Designing a minibinder against a Eubacteriales ryanodine receptor protein

The target is the ryanodine receptor Ryr from Eubacteriales, or possibly one domain of it. Its site is a helical surface flanked by loops, and the binder is a 67-residue minibinder.

Target sequence: MKYIPRPLDTSTVLLDEELQNSLETVSQNIHEVWSQKRIETGWRYGAVYDGDKKLHPCLAPYDSLSEEEKDLDRATVIQTVKTLLKMGYQIKKEDLK

Starting binder sequence: SDDDDIDEEFRELIEEFEELLEEIREILEGNGGEITISELIEILALFKDIRKQFEFIEEEYERRRRS

The predicted pose of the binder on its target:
Amino acid sequence: MKYIPRPLDTSTVLLDEELQNSLETVSQNIHEVWSQKRIETGWRYGAVYDGDKKLHPCLAPYDSLSEEEKDLDRATVIQTVKTLLKMGYQIKKEDLK
Amino acid sequence: SDDDDIDEEFRELIEEFEELLEEIREILEGNGGEITISELIEILALFKDIRKQFEFIEEEYERRRRS
């Protein structure tokens, strides 16, 4: 039997313009949060991944990542947001405190 | 023994993934189907970490097969 993927169709989900314009900031902040968590557990930058020495080539500023690496974060954000909206969930701007 | 190390790392990542799914469910159910931008960022940063660990394990497995 041949596998044929059938993802939910998110092509009709509309993001309001404010949310769409914010997705780059969201993508950047996801990278910053991930980086912070890695650094807090002893990881640091290394050009070659080394799990024993806790070295990771992506532990660098977001702007220094390749566009391909940034596009992975962007695609994840966009599809997650669109899928949640398609399922009837809501995304709320956080009240600043 | 190298293969045993890789199998253990996959098992640990699967456990982390399952814990993250439970956390997502709790956020959505506790907030009446609503998620904040801050909660979304924290969840996606954890998914990014899991994805990065799987990418490393796949590269290590292929490196051992090629050499």
């Amino acid at each position: 039997m041949k596998y044929i993927p059938r993802p939910l169709d998110t092509s009709t989900v509309l993001l309001d313009e404010e949310l769409q314009n914010s997705l780059e900031t969201v993508s950047q902040n996801i990278h910053e949060v991930w980086s912070q968590k890695r650094i807090e557990t002893g990881w640091r930058y290394g050009a070659v991944y080394d799990g024993d020495k806790k070295l990771h080539p992506c532990l660098a500023p977001y702007d220094s990542l390749s566009e391909e690496e940034k596009d992975l974060d962007r695609a994840t954000v966009i599809q997650t947001v669109k899928t949640l909206l398609k399922m009837g969930y809501q995304i709320k701007k956080e009240d600043l405190k | 023994s190298d293969d045993d190390d890789i199998d253990e790392e996959f098992r640990e990542l699967i456990e982390e993934f399952e814990e993250l799914l439970e956390e997502i469910r709790e956020i959505l159910e506790g907030n009446g189907g609503e998620i904040t931008i801050s909660e979304l960022i924290e969840i996606l940063a954890l998914f990014k970490d899991i994805r990065k660990q799987f990418e490393f394990i796949e590269e290590e497995y292929e490196r051992r097969r090629r050499s």

At the start, the binder's second helix lies across target Ile30, Val33 and Trp34, with the charged Arg38, Glu69 and Asp73 nearby. The binder loop before that helix forms backbone hydrogen bonds with target Gln90 and Lys92. All structures and outcomes here come from computation, not from an assay. Each step makes its swaps on the best design so far and is judged against it.

1. In the L44V, D49W, K52F variant, predicted recognition of the target is poorer than in the starting design. The variant cannot be placed reliably, so its contacts are unknown. The swaps shorten a side chain that rests on target Ile30, Val77 and Thr80 and remove the charges paired with target Arg38 and Glu69, any of which could matter.

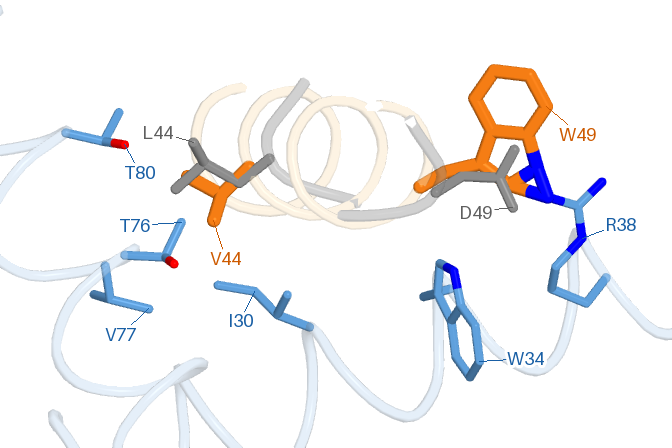
L44V and D49W, with old side chains gray and new ones orange, beside target Ile30, Trp34, Arg38 and Thr80 in blue. These views use one predicted model apiece and draw its polar contacts as dashes; the text counts only contacts that most of the models share.

2. With L46A and K52V, predicted binding stays about where it is, and neither swap is kept. Binder Ala46 loses touch with target Lys37. Binder Val52 still meets target Trp34 and His56 but cannot pair with Glu69, so that salt bridge may be dispensable, or offset by new contacts from binder Phe56 to target His56 and Pro57.

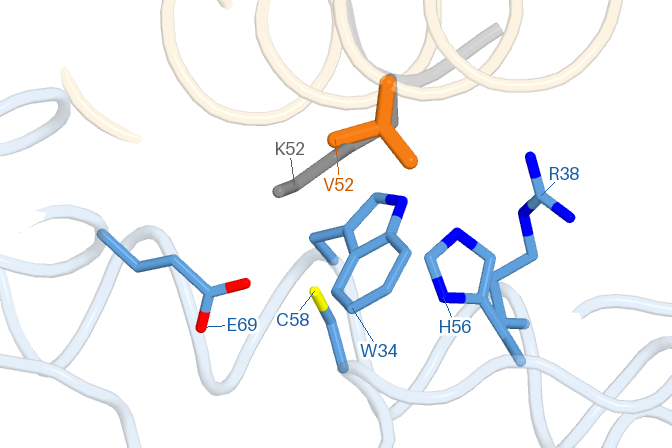
K52V beside target Trp34, His56 and Glu69.

3. Variant E34Y, S38N, I41L shows essentially no change in predicted affinity and is set aside. The original side chains meet target Gln90 and Lys92, Glu94, and the patch around Ile30, respectively. No dependable model shows what their replacements do.

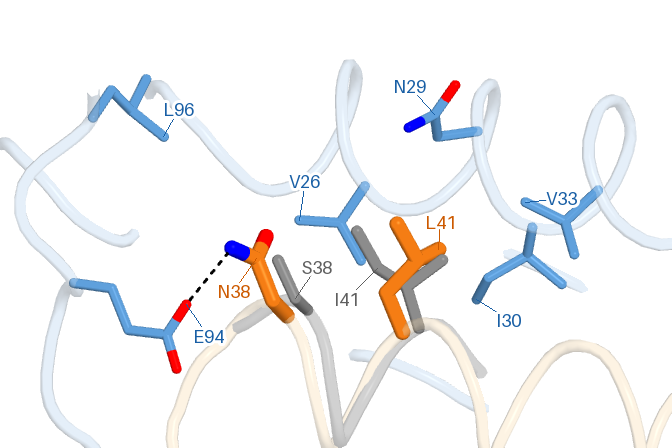
I41L and S38N with target Val26, Asn29, Ile30 and Glu94.

4. Together, E34S, I35F and A45E lower this binder's predicted affinity. The new arrangement is uncertain, but binder Ala45 sits against target Val33 and Trp34, where a larger, charged side chain may fit poorly. The loop swaps could also contribute.

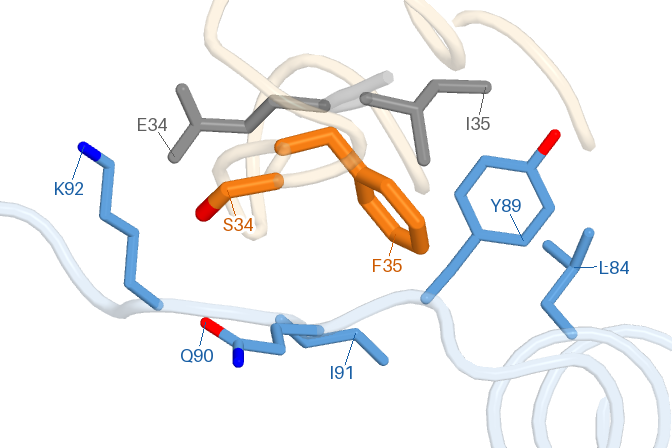
I35F and E34S near target Tyr89, Gln90, Ile91 and Lys92.

5. Consider F47L with F56E, which improves predicted binding; both swaps carry forward. Binder Glu56 keeps the phenylalanine's contact with target Tyr49 and adds a salt bridge to target Arg38, a plausible source of the gain. Binder position 47 has no consistent target contact before or after, though an indirect effect remains possible.

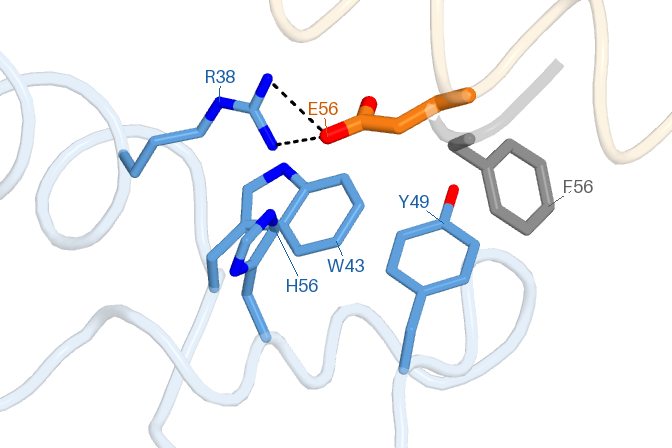
F56E among target Arg38, Trp43, Tyr49 and His56.

6. In the L46I, D49E variant, modelled recognition improves, making it the best design so far. Like the aspartate, binder Glu49 hydrogen-bonds to target Trp34 and pairs with Arg38, while binder residue 46 still only grazes target Lys37. These similar contacts do not explain the gain, although binder Ile35 now also reaches target Leu84 and Tyr89.

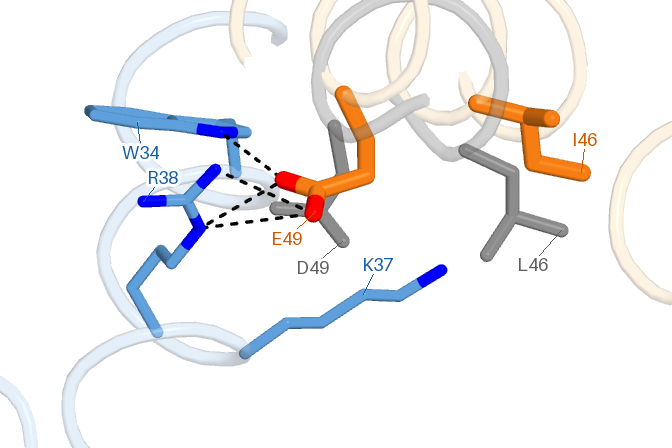
D49E and L46I beside target Trp34, Lys37 and Arg38.

7. With I37M and S38R, computed binding holds roughly steady, so the pair is not adopted. At the start of the second helix, binder Met37 retains the backbone hydrogen bond to target Lys92. Binder Arg38 trades serine's hydrogen bonds to target Glu94 for a salt bridge, apparently an even exchange.

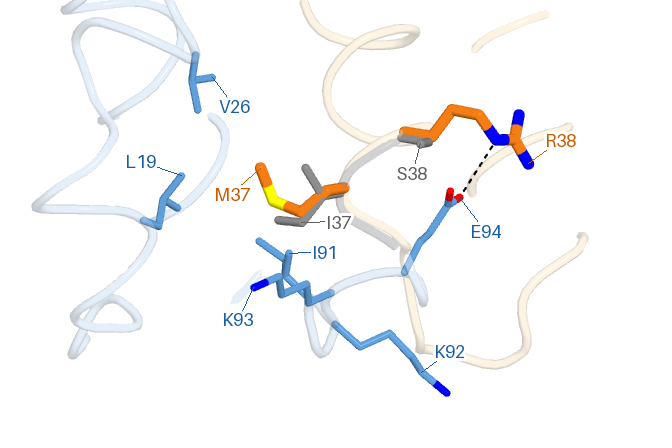
I37M and S38R near target Ile91, Lys92 and Glu94.

8. Variant T36Y, S38H, E49L shows a large loss in predicted affinity. Binder Tyr36 and His38 maintain contact with target Glu94, and the tyrosine adds target Lys92. Binder Leu49, however, can neither hydrogen-bond to target Trp34 nor pair with Arg38, making the missing carboxylate the likeliest cause.

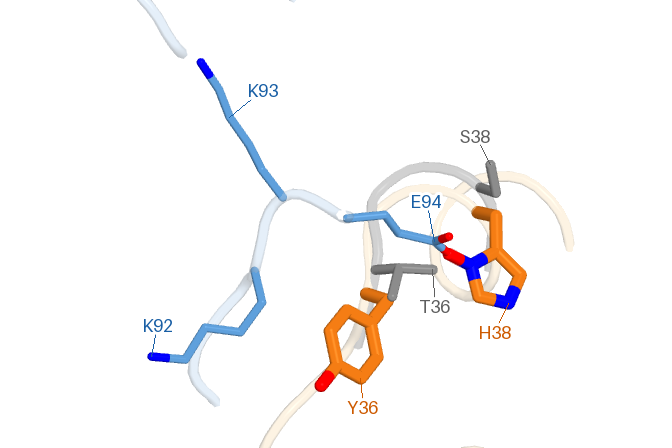
T36Y and S38H beside target Lys92, Lys93 and Glu94.

9. The swaps E34L, I35L and E59I raise expected affinity, and all are kept. In the binder loop, Leu34 gives up a salt bridge to target Lys92 and lies against both Gln90 and Lys92. Binder Leu35 preserves the backbone pairing but loses target Leu84. On the helix, binder Ile59 takes over glutamate's contact with target Tyr49. Nonpolar side chains may suit positions 34 and 59 better, though no swap is isolated.

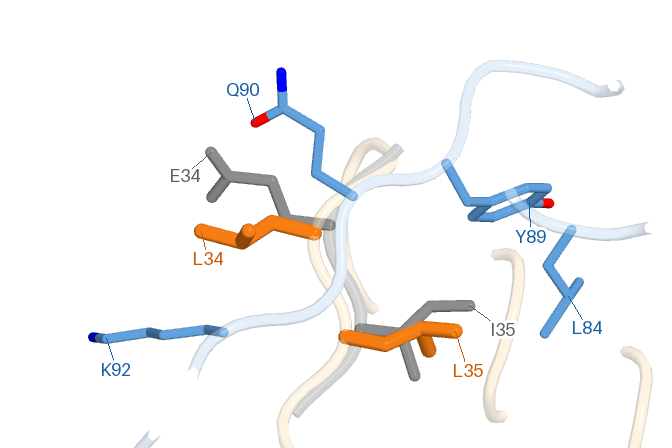
I35L and E34L with target Leu84, Tyr89, Gln90 and Lys92.

10. Consider K52F with E56L, which greatly worsens predicted binding. No trustworthy placement emerges. Leucine cannot reproduce binder Glu56's salt bridge to target Arg38 or its hydrogen bond to target His56. Phenylalanine may also be too bulky where binder Lys52 meets target Trp34.

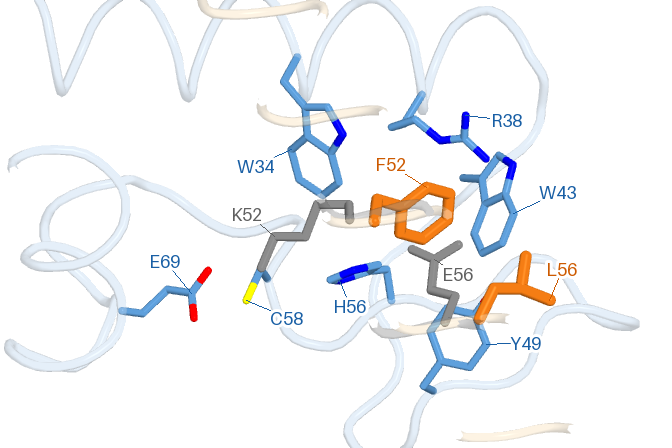
K52F and E56L among target Trp34, Arg38, Tyr49, His56 and Glu69.

11. In the E49P, Q53L variant, predicted recognition is far poorer. Its geometry is unresolved, but proline removes the carboxylate that engages target Trp34 and Arg38, and probably distorts the binder helix. Binder Gln53 only brushes target Arg38, so it has less to lose.

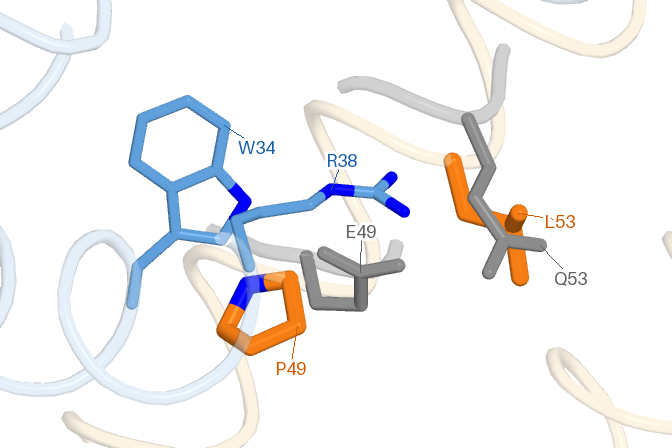
E49P and Q53L beside target Trp34 and Arg38.

12. With I46F and E60D, modelled binding goes down. Binder Asp60 turns a faint contact with target Tyr49 into a hydrogen bond, while binder Phe46 loses isoleucine's light touch on target Lys37. Packing lost elsewhere, at target Thr76, Val81 and Tyr89, may outweigh the new bond.

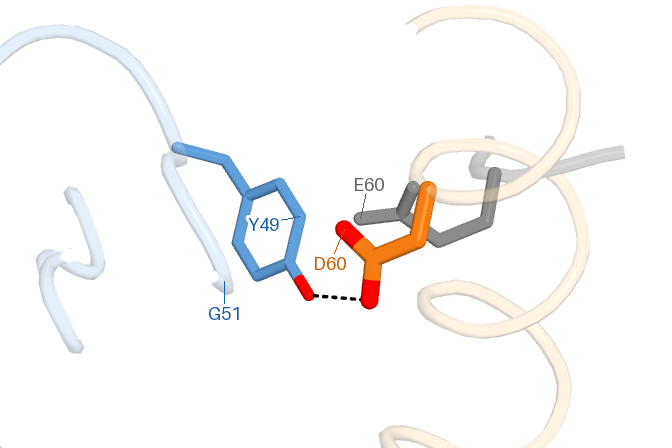
E60D near target Tyr49 and Gly51.

13. Variant I41M, K48H loses predicted affinity. Binder Met41 keeps target Asn29 and adds Val26. Binder His48 stays against target Ile30 and Trp34, but loses lysine's hydrogen bond to His31 and holds Asp73 by a hydrogen bond instead of a salt bridge. This spot seems to prefer a long, positive side chain.

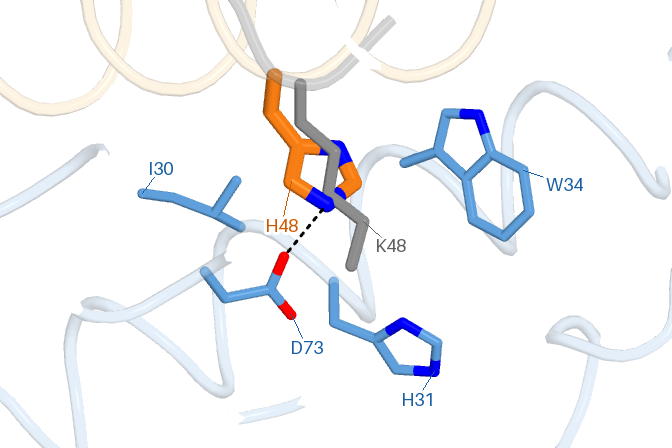
K48H among target Ile30, His31, Trp34 and Asp73.

14. Combined, L28F, I46Y and Q53E sharply lower computed affinity. Binder Phe28, on the first helix, meets target Tyr89 as leucine does, and the other swapped residues still only skim target Lys37 and Arg38. Binder Leu35 and Leu44 lose target Tyr89 and Thr76, respectively, but the contacts hardly explain so large a drop.

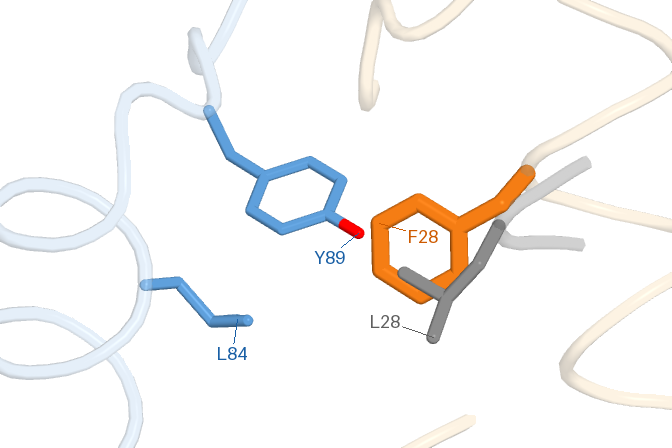
L28F beside target Leu84 and Tyr89.

15. Consider E49Q with E60Q, which worsens predicted binding. Binder position 60 remains marginal, near target Tyr49. Binder Gln49 loses the bonds to target Trp34 and Arg38 despite matching glutamate in size, which suggests that the charge matters.

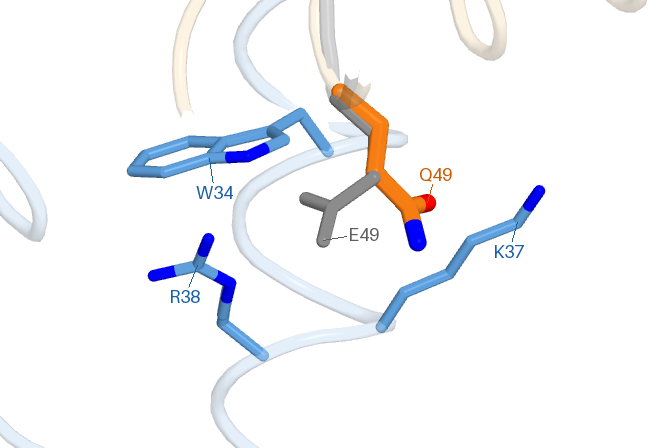
E49Q with target Trp34, Lys37 and Arg38.

16. In the I37M, L44M variant, predicted recognition improves, and both swaps carry forward. Binder Met44 covers the same target residues as leucine: Ile30, Thr76, Val77 and Thr80. Binder residue 37 shifts its light contact from the target's Lys92 region to Val26. Since I37M brings no gain alongside S38R in step 7, a better fit of flexible Met44 is the likelier explanation.

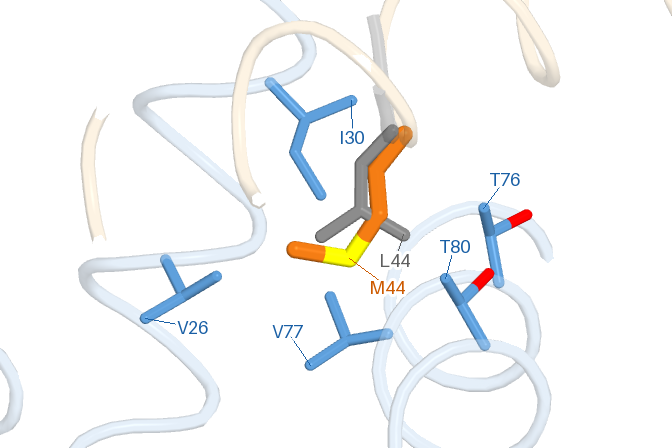
L44M against target Ile30, Thr76, Val77 and Thr80.

17. With T36S and K52H, expected binding stays about level, leaving the best design so far unchanged. Binder Ser36 has less contact with target Lys92 than threonine does. Binder His52 keeps target Trp34 and His56, adds Cys58, and replaces the Glu69 salt bridge with hydrogen bonds to His56 and Glu69, seemingly an adequate substitute.

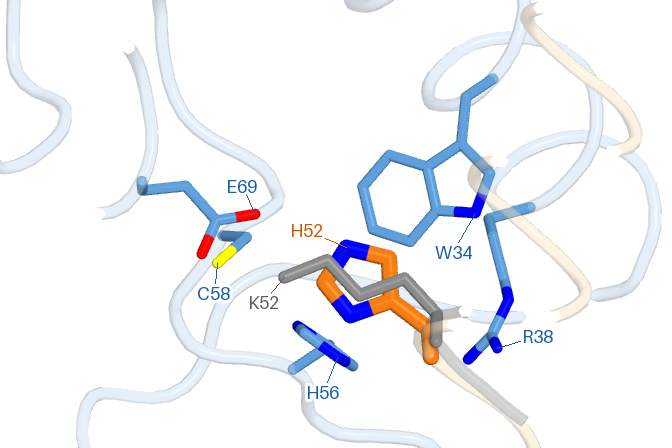
K52H among target Trp34, His56, Cys58 and Glu69.

18. Variant A45L, E56V suffers a large loss in predicted affinity. Binder Val56 still touches target Tyr49 but forfeits the polar bonds to Arg38 and His56. Binder Leu45 reaches target Ile30 as well as Val33, and its bulk may explain why neighbouring binder residues 41, 44 and 47 lose contacts.

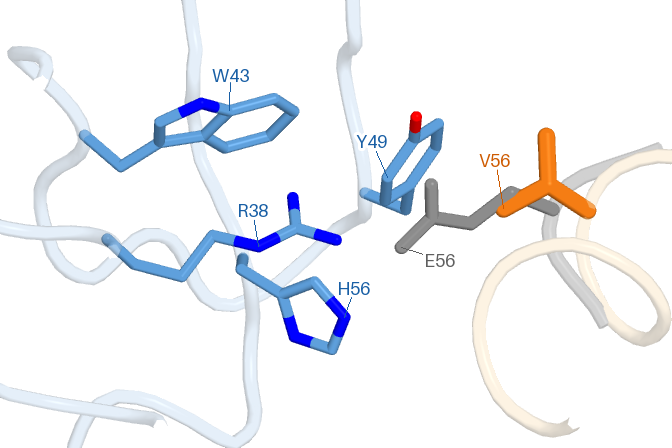
E56V beside target Arg38, Tyr49 and His56.

The best design overall comes from step 16 and is predicted to bind far better than the start. It carries E34L, I35L, I37M, L44M, L46I, F47L, D49E, F56E and E59I.

Final binder sequence: SDDDDIDEEFRELIEEFEELLEEIREILEGNGGLLTMSELIEIMAILKEIRKQFEEIEIEYERRRRS

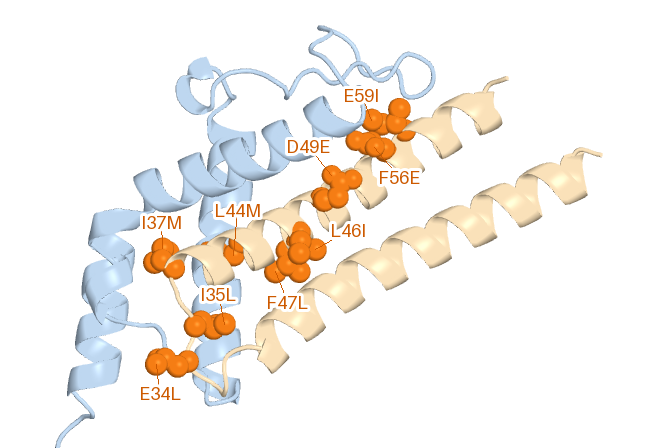
The final complex, with the target pale blue, the binder pale orange and side chains that differ from the start as orange spheres.

The predictions favor a binder helix that combines a nonpolar patch with matched charges, although every step changes several residues, so individual preferences are inferred. The strongest pattern is glutamate at binder positions 49 and 56, both paired with target Arg38. Binder Lys48 and Arg51 supply positive charge opposite target Asp73. The nonpolar patch does best with binder Met44 against target Ile30 and Val77, and a small Ala45 against target Val33. At the ends of the interface, the favored design sets Ile59 on target Tyr49, and its loop, carrying Leu34 and Leu35, keeps the backbone pairing with target Gln90 and Lys92.

Binder position 52 appears to accept lysine, valine or histidine, whereas both variants with phenylalanine there fare worse. The predictions also weigh against removing the acid at binder position 49 or 56, putting histidine at 48, enlarging 45, or placing an aromatic ring at 46.